# Reading substitutions in a minibinder against Avd

How can a small protein hold on to a helical surface crowded with charged side chains? The site on Avd, a bacterial diversity-generating retroelement protein, mixes lysines and arginines with acidic and nonpolar residues. A partner must accommodate those charges while competing with water for every polar group.

Target sequence: MKESPIFVKTYDYTKWLLEHTIKFPKSQRFVMAKRVEEAALNFHDLLLLAVKEDKDKKAVLNQASFELERLKHYMRLCKDLNIISLNQYEFSSKEIVGIGRLLGGWLKKLQ

Starting binder, 77 residues: DDFDFDFDDDDDFDFDDDDALDALIDAIFALIRRLGPRGRRLRAALLYLFENEIDFDTPEAFRALKRIYRAAKRLAA

This is the structural model for those sequences.
Amino acid sequence: MKESPIFVKTYDYTKWLLEHTIKFPKSQRFVMAKRVEEAALNFHDLLLLAVKEDKDKKAVLNQASFELERLKHYMRLCKDLNIISLNQYEFSSKEIVGIGRLLGGWLKKLQ
Amino acid sequence: DDFDFDFDDDDDFDFDDDDALDALIDAIFALIRRLGPRGRRLRAALLYLFENEIDFDTPEAFRALKRIYRAAKRLAA
């Protein structure tokens, strides 16, 4: 499964995220930047694991869904704390929905 | 408009067509951007849907998107 849309979108979003968390205020970079970065990287790691997993693939993807949900909540908090702009939050929200739809499609195929 | 959607029949739209849904979402954002402050309530409604729907896999979520699109089109007219 080369160049699957979910991996392309996840890579592009993660790159965008890392380019922006480096600009977070120092007072919040250690906590908030770390939280959003970890959620995004964990999500990507779980997608990679799901490709390799034969028997537990659905469980791994459900864990990925949780990491994506965590990411949504942390990005909302970043917006509420004015760490990111409303425009950045809009872009992030649109990309997360797109990734979530691709994940949902993958989960449906496993049923 | 490149993304003008026809919503004459709600049940005929393919909810699993990711390209069509992405195009609808892009069209809504484009209209809201053109509206500026006048689109503020519609932007809030769209973001609320995103916060509560990960994959838009229910007819109710899709109908909410269509309502926002139609409202944005009317305001932009």

All structures and changes in binding described here come from computation, with no measurement to confirm them. Each step makes substitutions in the parent, the best binder so far.

## 1. Positions 18 and 21

The starting binder has no reliably modelled position on Avd, so its loop residue D18 and helix 1 residue L21 have no known contacts. What does D18P/L21V do?

It is predicted to strengthen binding greatly, and becomes the parent. The backbone of P18 hydrogen bonds to target R101, while V21 rests against that arginine. Proline may stiffen the loop in a useful shape, though the substitutions cannot be credited separately.

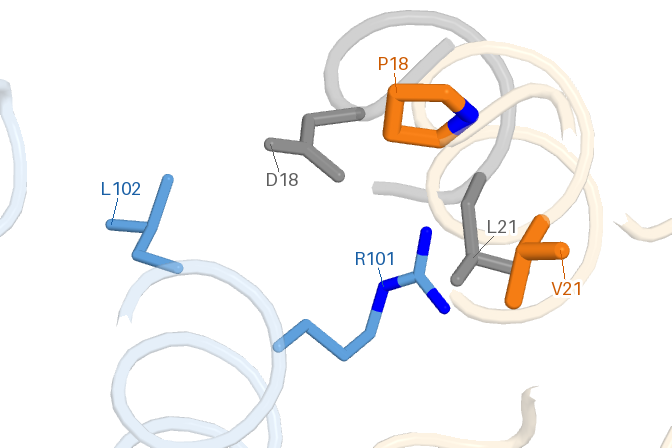
D18P/L21V near target R101 and L102, with old side chains gray, new ones orange and target residues blue. The close-ups each come from a single predicted structure, whose polar contacts are dashed; only those that persist from model to model count as bonds in the text.

## 2. Positions 56 and 57

In the loop after helix 2, binder F56 lies against target V97 and D57 forms a salt bridge with target K108. How does F56Y/D57G fare?

The predicted effect is strongly negative, and no dependable binding arrangement remains. Glycine gives up the salt bridge and probably loosens the loop, while tyrosine brings a hydroxyl to a nonpolar contact.

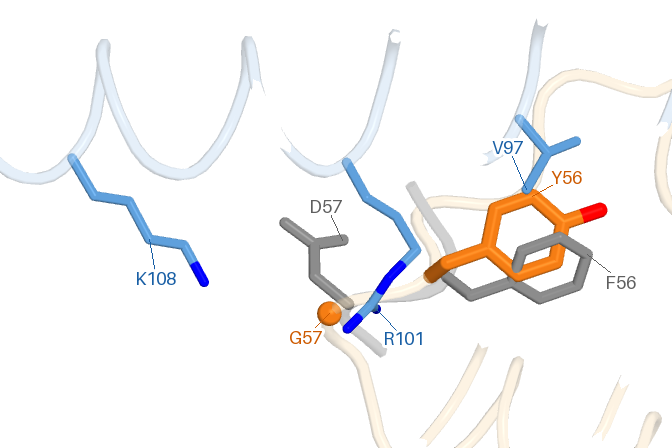
F56Y/D57G with target V97, R101 and K108.

## 3. Positions 2 and 56

Binder D2, in a loop, has no lasting contact with Avd, whereas F56 touches target V97. What follows from D2A/F56Y?

The pair is predicted to weaken binding. A2 makes no stable contact, and Y56 meets target V97 and R101. Elsewhere, binder E51 gains target Y89, but binder F50 loses target K94, and hydrogen bonds to target L86 and K72 disappear. Tyrosine, being at the interface, is the likelier cause.

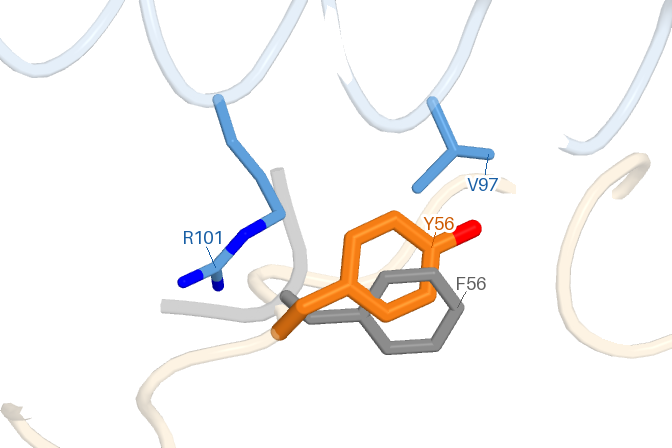
F56Y beside target V97 and R101.

## 4. Positions 17 and 50

Binder D17 is a loop residue without a consistent partner. F50, in helix 2, covers target S93, K94 and V97, and its backbone hydrogen bonds to target K72. What happens with D17N/F50R?

Binding is predicted to weaken sharply, and the binder's placement becomes uncertain. Arginine probably suits this spot poorly, replacing a nonpolar ring with a positive charge near target lysines.

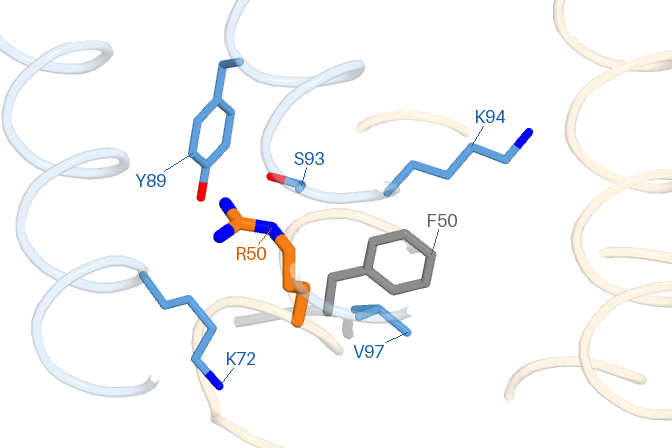
F50R laid onto the parent's pose, with target K72, Y89, S93, K94 and V97.

## 5. Positions 43 and 54

Binder R43, in helix 2, hydrogen bonds to target N87 and the L86 backbone, and pairs with target E90. Loop residue I54 touches target L68. What is the effect of R43I/I54H?

The predicted effect is large and negative. I43 keeps only a nonpolar contact with target E90, and H54 just grazes target E69, V97 and G100. Isoleucine cannot reproduce arginine's polar network, which may explain much of the loss.

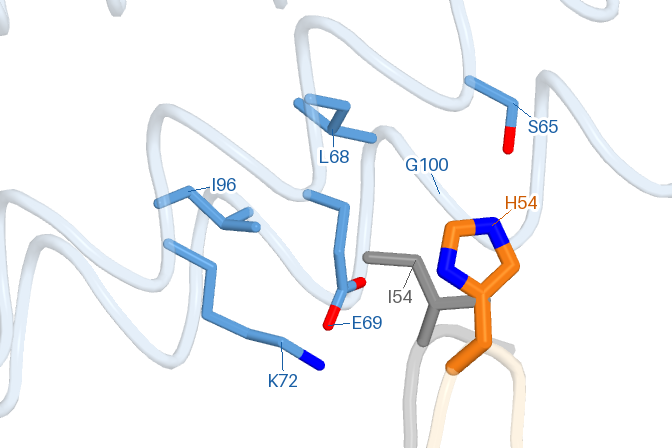
I54H among target S65, L68, E69, K72, I96 and G100.

## 6. Positions 21, 54 and 57

Binder V21 touches target R101, I54 touches target L68, and D57 pairs with target K108. Where does V21F/I54D/D57N lead?

This combination is predicted to strengthen binding and becomes the parent. F21 spans target V97 and R101, and N57 hydrogen bonds to both the side chain and backbone of R101. Binder D22 trades its salt bridge with target R101 for one with K9. These gains may outweigh D54's unfavorable closeness to the acidic target E69, but no substitution is isolated.

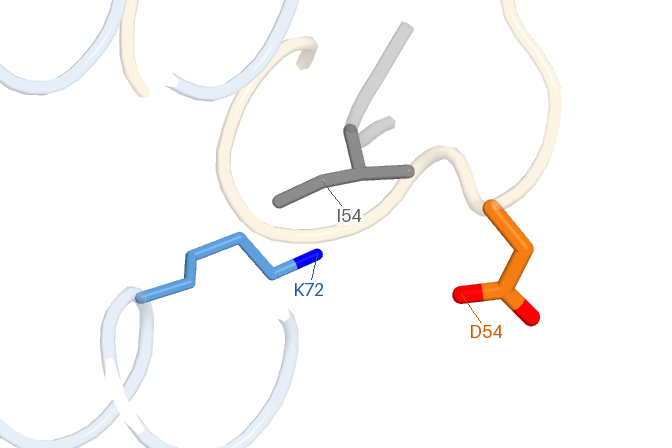
I54D near target K72, with the old binder laid onto the new pose.

## 7. Positions 21 and 47

Binder F21 rests on target V97 and R101, while L47, in helix 2, meets target Y89 and E90. What comes of F21T/L47V?

The predicted effect is positive, making this the parent. T21 both touches and hydrogen bonds to target R101, and V47 lies against target L86 and E90. Binder F15, I25 and D26 gain contacts with target R101, V97 and K94, respectively, although E51 loses hydrogen bonds. The smaller side chains may let neighboring residues settle closer.

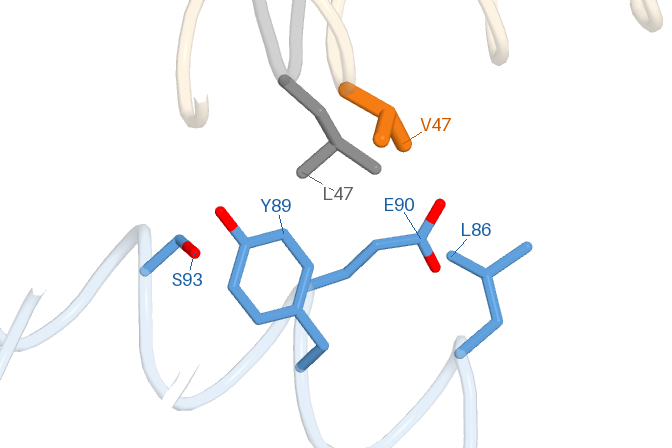
L47V with target L86, Y89, E90 and S93.

## 8. Positions 56 and 57

Binder F56 contacts target V97, and N57 hydrogen bonds to target R101 and the G100 backbone. How does F56E/N57H compare?

It is predicted to weaken binding severely, leaving no trustworthy model of the complex. Despite the site's many positive charges, glutamate is probably a poor partner for valine, and histidine may not match asparagine's hydrogen-bond geometry.

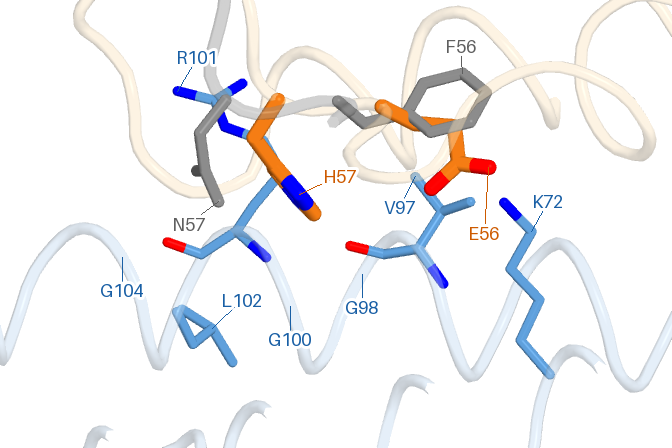
N57H/F56E laid onto the parent's pose, with target K72, V97, G100, R101 and G104.

## 9. Positions 50, 56 and 57

Binder F50 touches target S93 and V97, F56 also touches V97, and N57 bonds to target G100 and R101. What does F50L/F56Y/N57G do?

The predicted effect is strongly negative, with no settled position for the binder. Both contacts on target V97 change as asparagine's amide is removed, so several causes are plausible.

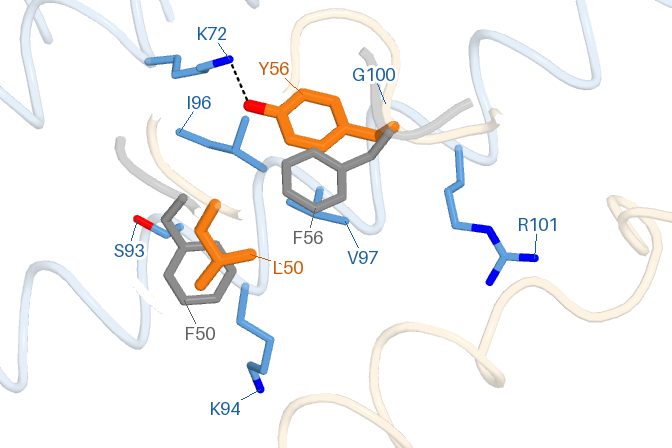
F50L/F56Y with target K72, S93, K94, V97 and R101.

## 10. Positions 50 and 56

Binder F50 and F56 share target V97. What happens with F50L/F56Y when N57 is left in place?

Again, binding is predicted to weaken greatly, and the complex cannot be modelled reliably. The loss in step 9 therefore does not require N57G. Altering both phenylalanines is enough, perhaps because they fit around the valine together.

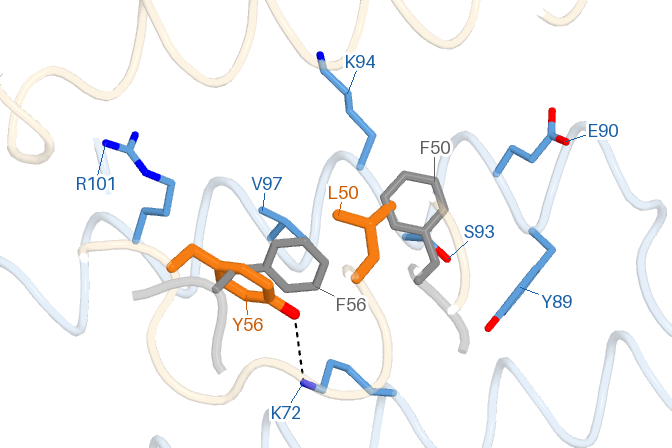
F50L/F56Y near target Y89, S93, K94, V97 and R101.

## 11. Positions 25 and 50

Binder I25, in helix 1, lies against target K94 and V97, with F50 on target S93 and V97. How does I25L/F50I fare?

A large negative effect is predicted. Both new residues keep those partners, and I50 adds a backbone hydrogen bond to target K72. However, binder P18 loses target L102 and V47 loses target L86. Side-chain shape may matter here, since similar chemistry does not preserve the wider fit.

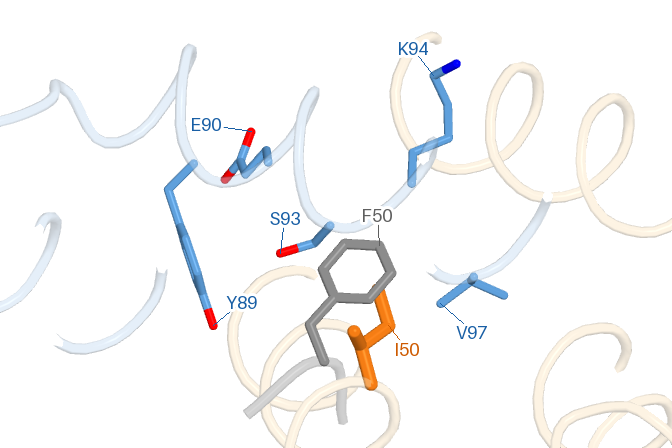
F50I with target Y89, E90, S93, K94 and V97.

## 12. Positions 47 and 50

Binder V47 touches target L86 and E90, and F50 touches target S93 and V97. What follows from V47L/F50L?

This pair is predicted to weaken binding, though less drastically. L47 exchanges target L86 for Y89, while L50 retains the ring's partners. Binder D22 and E51 gain polar contacts, but F15 and P18 lose target R101 and L102. Changes in helix 2 may thus disturb a distant loop.

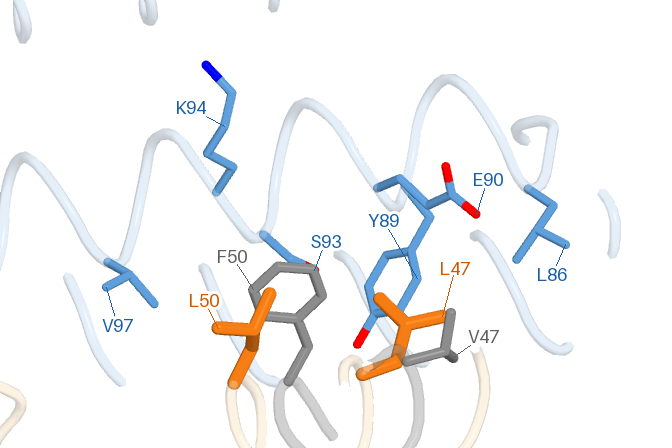
F50L/V47L with target L86, Y89, E90, S93, K94 and V97.

## 13. Positions 26, 47 and 56

Binder D26, in helix 1, forms a salt bridge with target K94. V47 meets target L86 and E90, and F56 meets target V97. What is the effect of D26S/V47L/F56Y?

Binding is predicted to weaken greatly. S26 hardly reaches target K94, and L47 touches only target Y89. Y56 adds contact with target R101 and a hydrogen bond to target K72, but these apparently cannot offset the lost charge pair and altered packing.

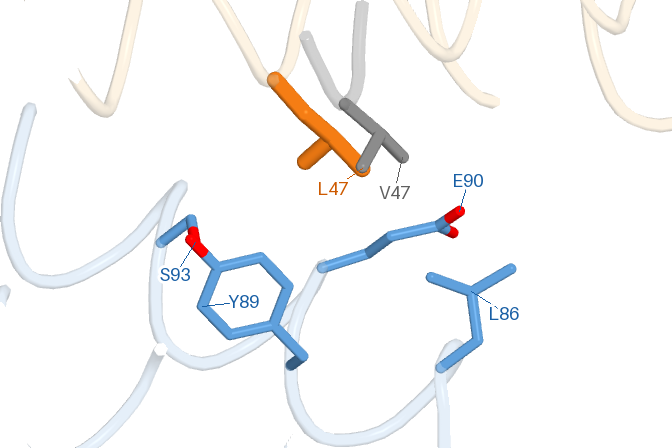
V47L beside target L86, Y89, E90 and S93.

## 14. Positions 15, 47 and 56

Binder F15, in a loop, lies against target R101 and hydrogen bonds to it through the backbone. V47 contacts target L86 and E90, and F56 contacts target V97. What comes of F15P/V47L/F56Y?

The predicted effect is heavily negative. P15 has no persistent partner, L47 shifts to target Y89, and Y56 adds contacts with target R101. Binder I25 also loses target V97. Proline lacks both the aromatic ring and a backbone NH, which may explain the loop's lost hold.

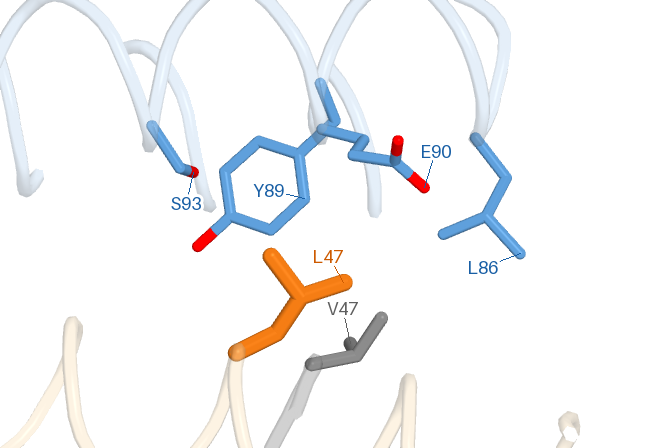
V47L near target L86, Y89, E90 and S93.

## 15. Positions 15 and 56

With V47 retained, what does F15P/F56Y do, given that binder F15 contacts target R101 and F56 contacts target V97?

It too is predicted to weaken binding greatly, so the loss in step 14 does not depend on V47L. P15 only brushes target R101 and G105, and binder V47 loses target E90. Y56 reaches target R101 as well as V97, but evidently does not compensate.

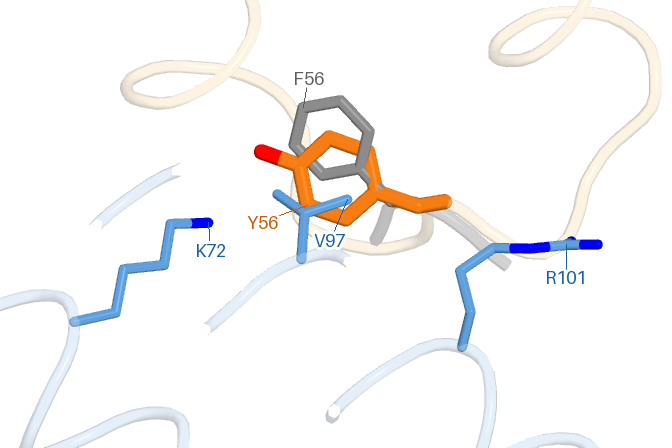
F56Y with target K72, V97 and R101.

## 16. Positions 22 and 51

Binder D22, in helix 1, pairs with target K9 and K94. E51, in helix 2, touches target Y89 and pairs with target R76 and K79, although it sits near the like-charged target D80. How does D22L/E51L compare?

A steep weakening of binding is predicted. L22 still touches both lysines, and L51 touches target R76 and Y89 and makes a backbone hydrogen bond to R76. Losing the salt bridges probably costs more than relieving the repulsion gains.

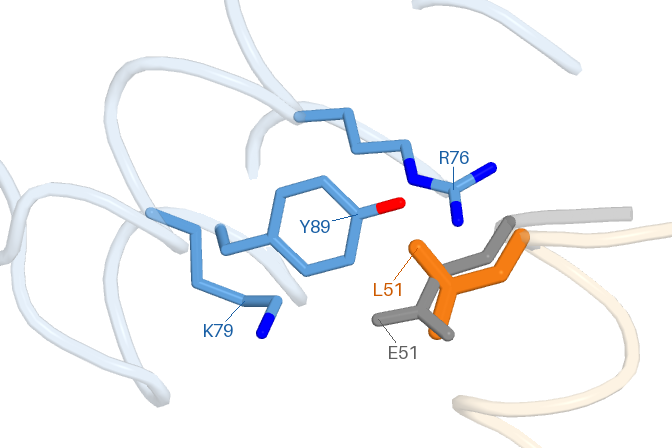
E51L with target R76, K79 and Y89.

## 17. Positions 26 and 43

Binder D26 pairs with target K94, while R43 touches target L86, hydrogen bonds to N87 and pairs with E90. What happens with D26E/R43S?

The predicted effect is strongly negative, and the binder no longer has a well-defined placement. Glutamate preserves the charge, whereas serine lacks arginine's charge and reach. Together with step 5, this points toward R43S, though the longer acid may contribute.

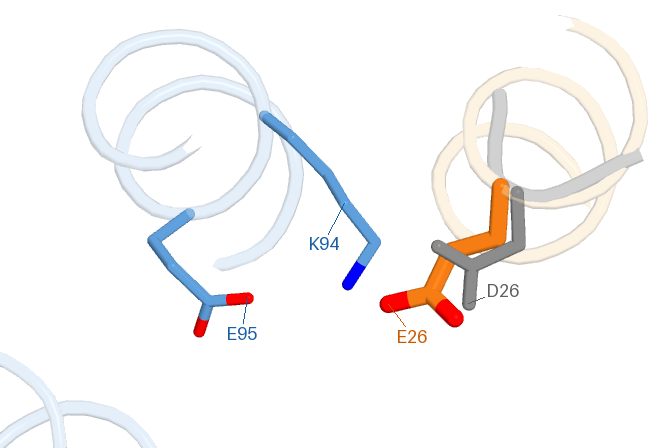
D26E laid onto the parent's pose, with target K94 and E95.

## The resulting design

The best design comes from step 7 and differs from the start by D18P/L21T/L47V/I54D/D57N. Its interface is modelled with confidence, and its predicted binding is far stronger than the starting binder's.

Final sequence: DDFDFDFDDDDDFDFDDPDATDALIDAIFALIRRLGPRGRRLRAALVYLFENEDDFNTPEAFRALKRIYRAAKRLAA

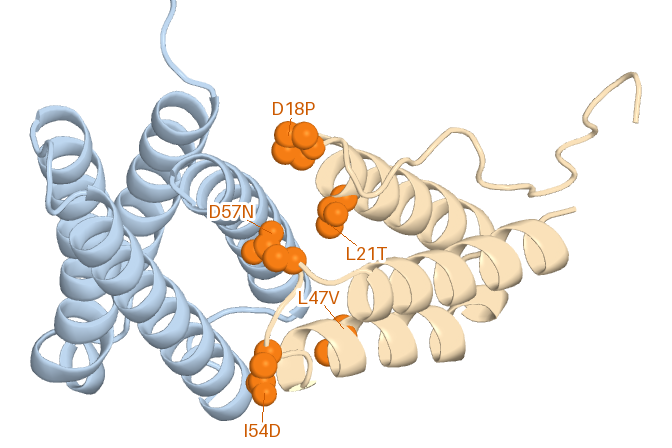
The final complex, with the target pale blue, the binder pale orange and side chains that differ from the start as orange spheres.

## What the predictions favor against Avd

The predictions favor nonpolar cover for target V97, supplied by binder I25, F50 and F56. Every variant replacing either phenylalanine is predicted to weaken binding, even with tyrosine at 56 or leucine at 50. Compact V47 suits the spot by target L86 and E90.

Around that center, they favor matched charges: binder D22 and D26 at target K94, D22 also at K9, E51 at R76 and K79, and R43 at E90 and N87. Target R101 takes both packing and hydrogen bonds from binder F15, T21 and N57, with P18 against neighboring L102.

Because substitutions always come in groups, these individual preferences remain inferences. The predictions argue against putting charge on the nonpolar center, stripping away salt bridges, placing proline at binder position 15, or assuming that a similar side chain will preserve the fit.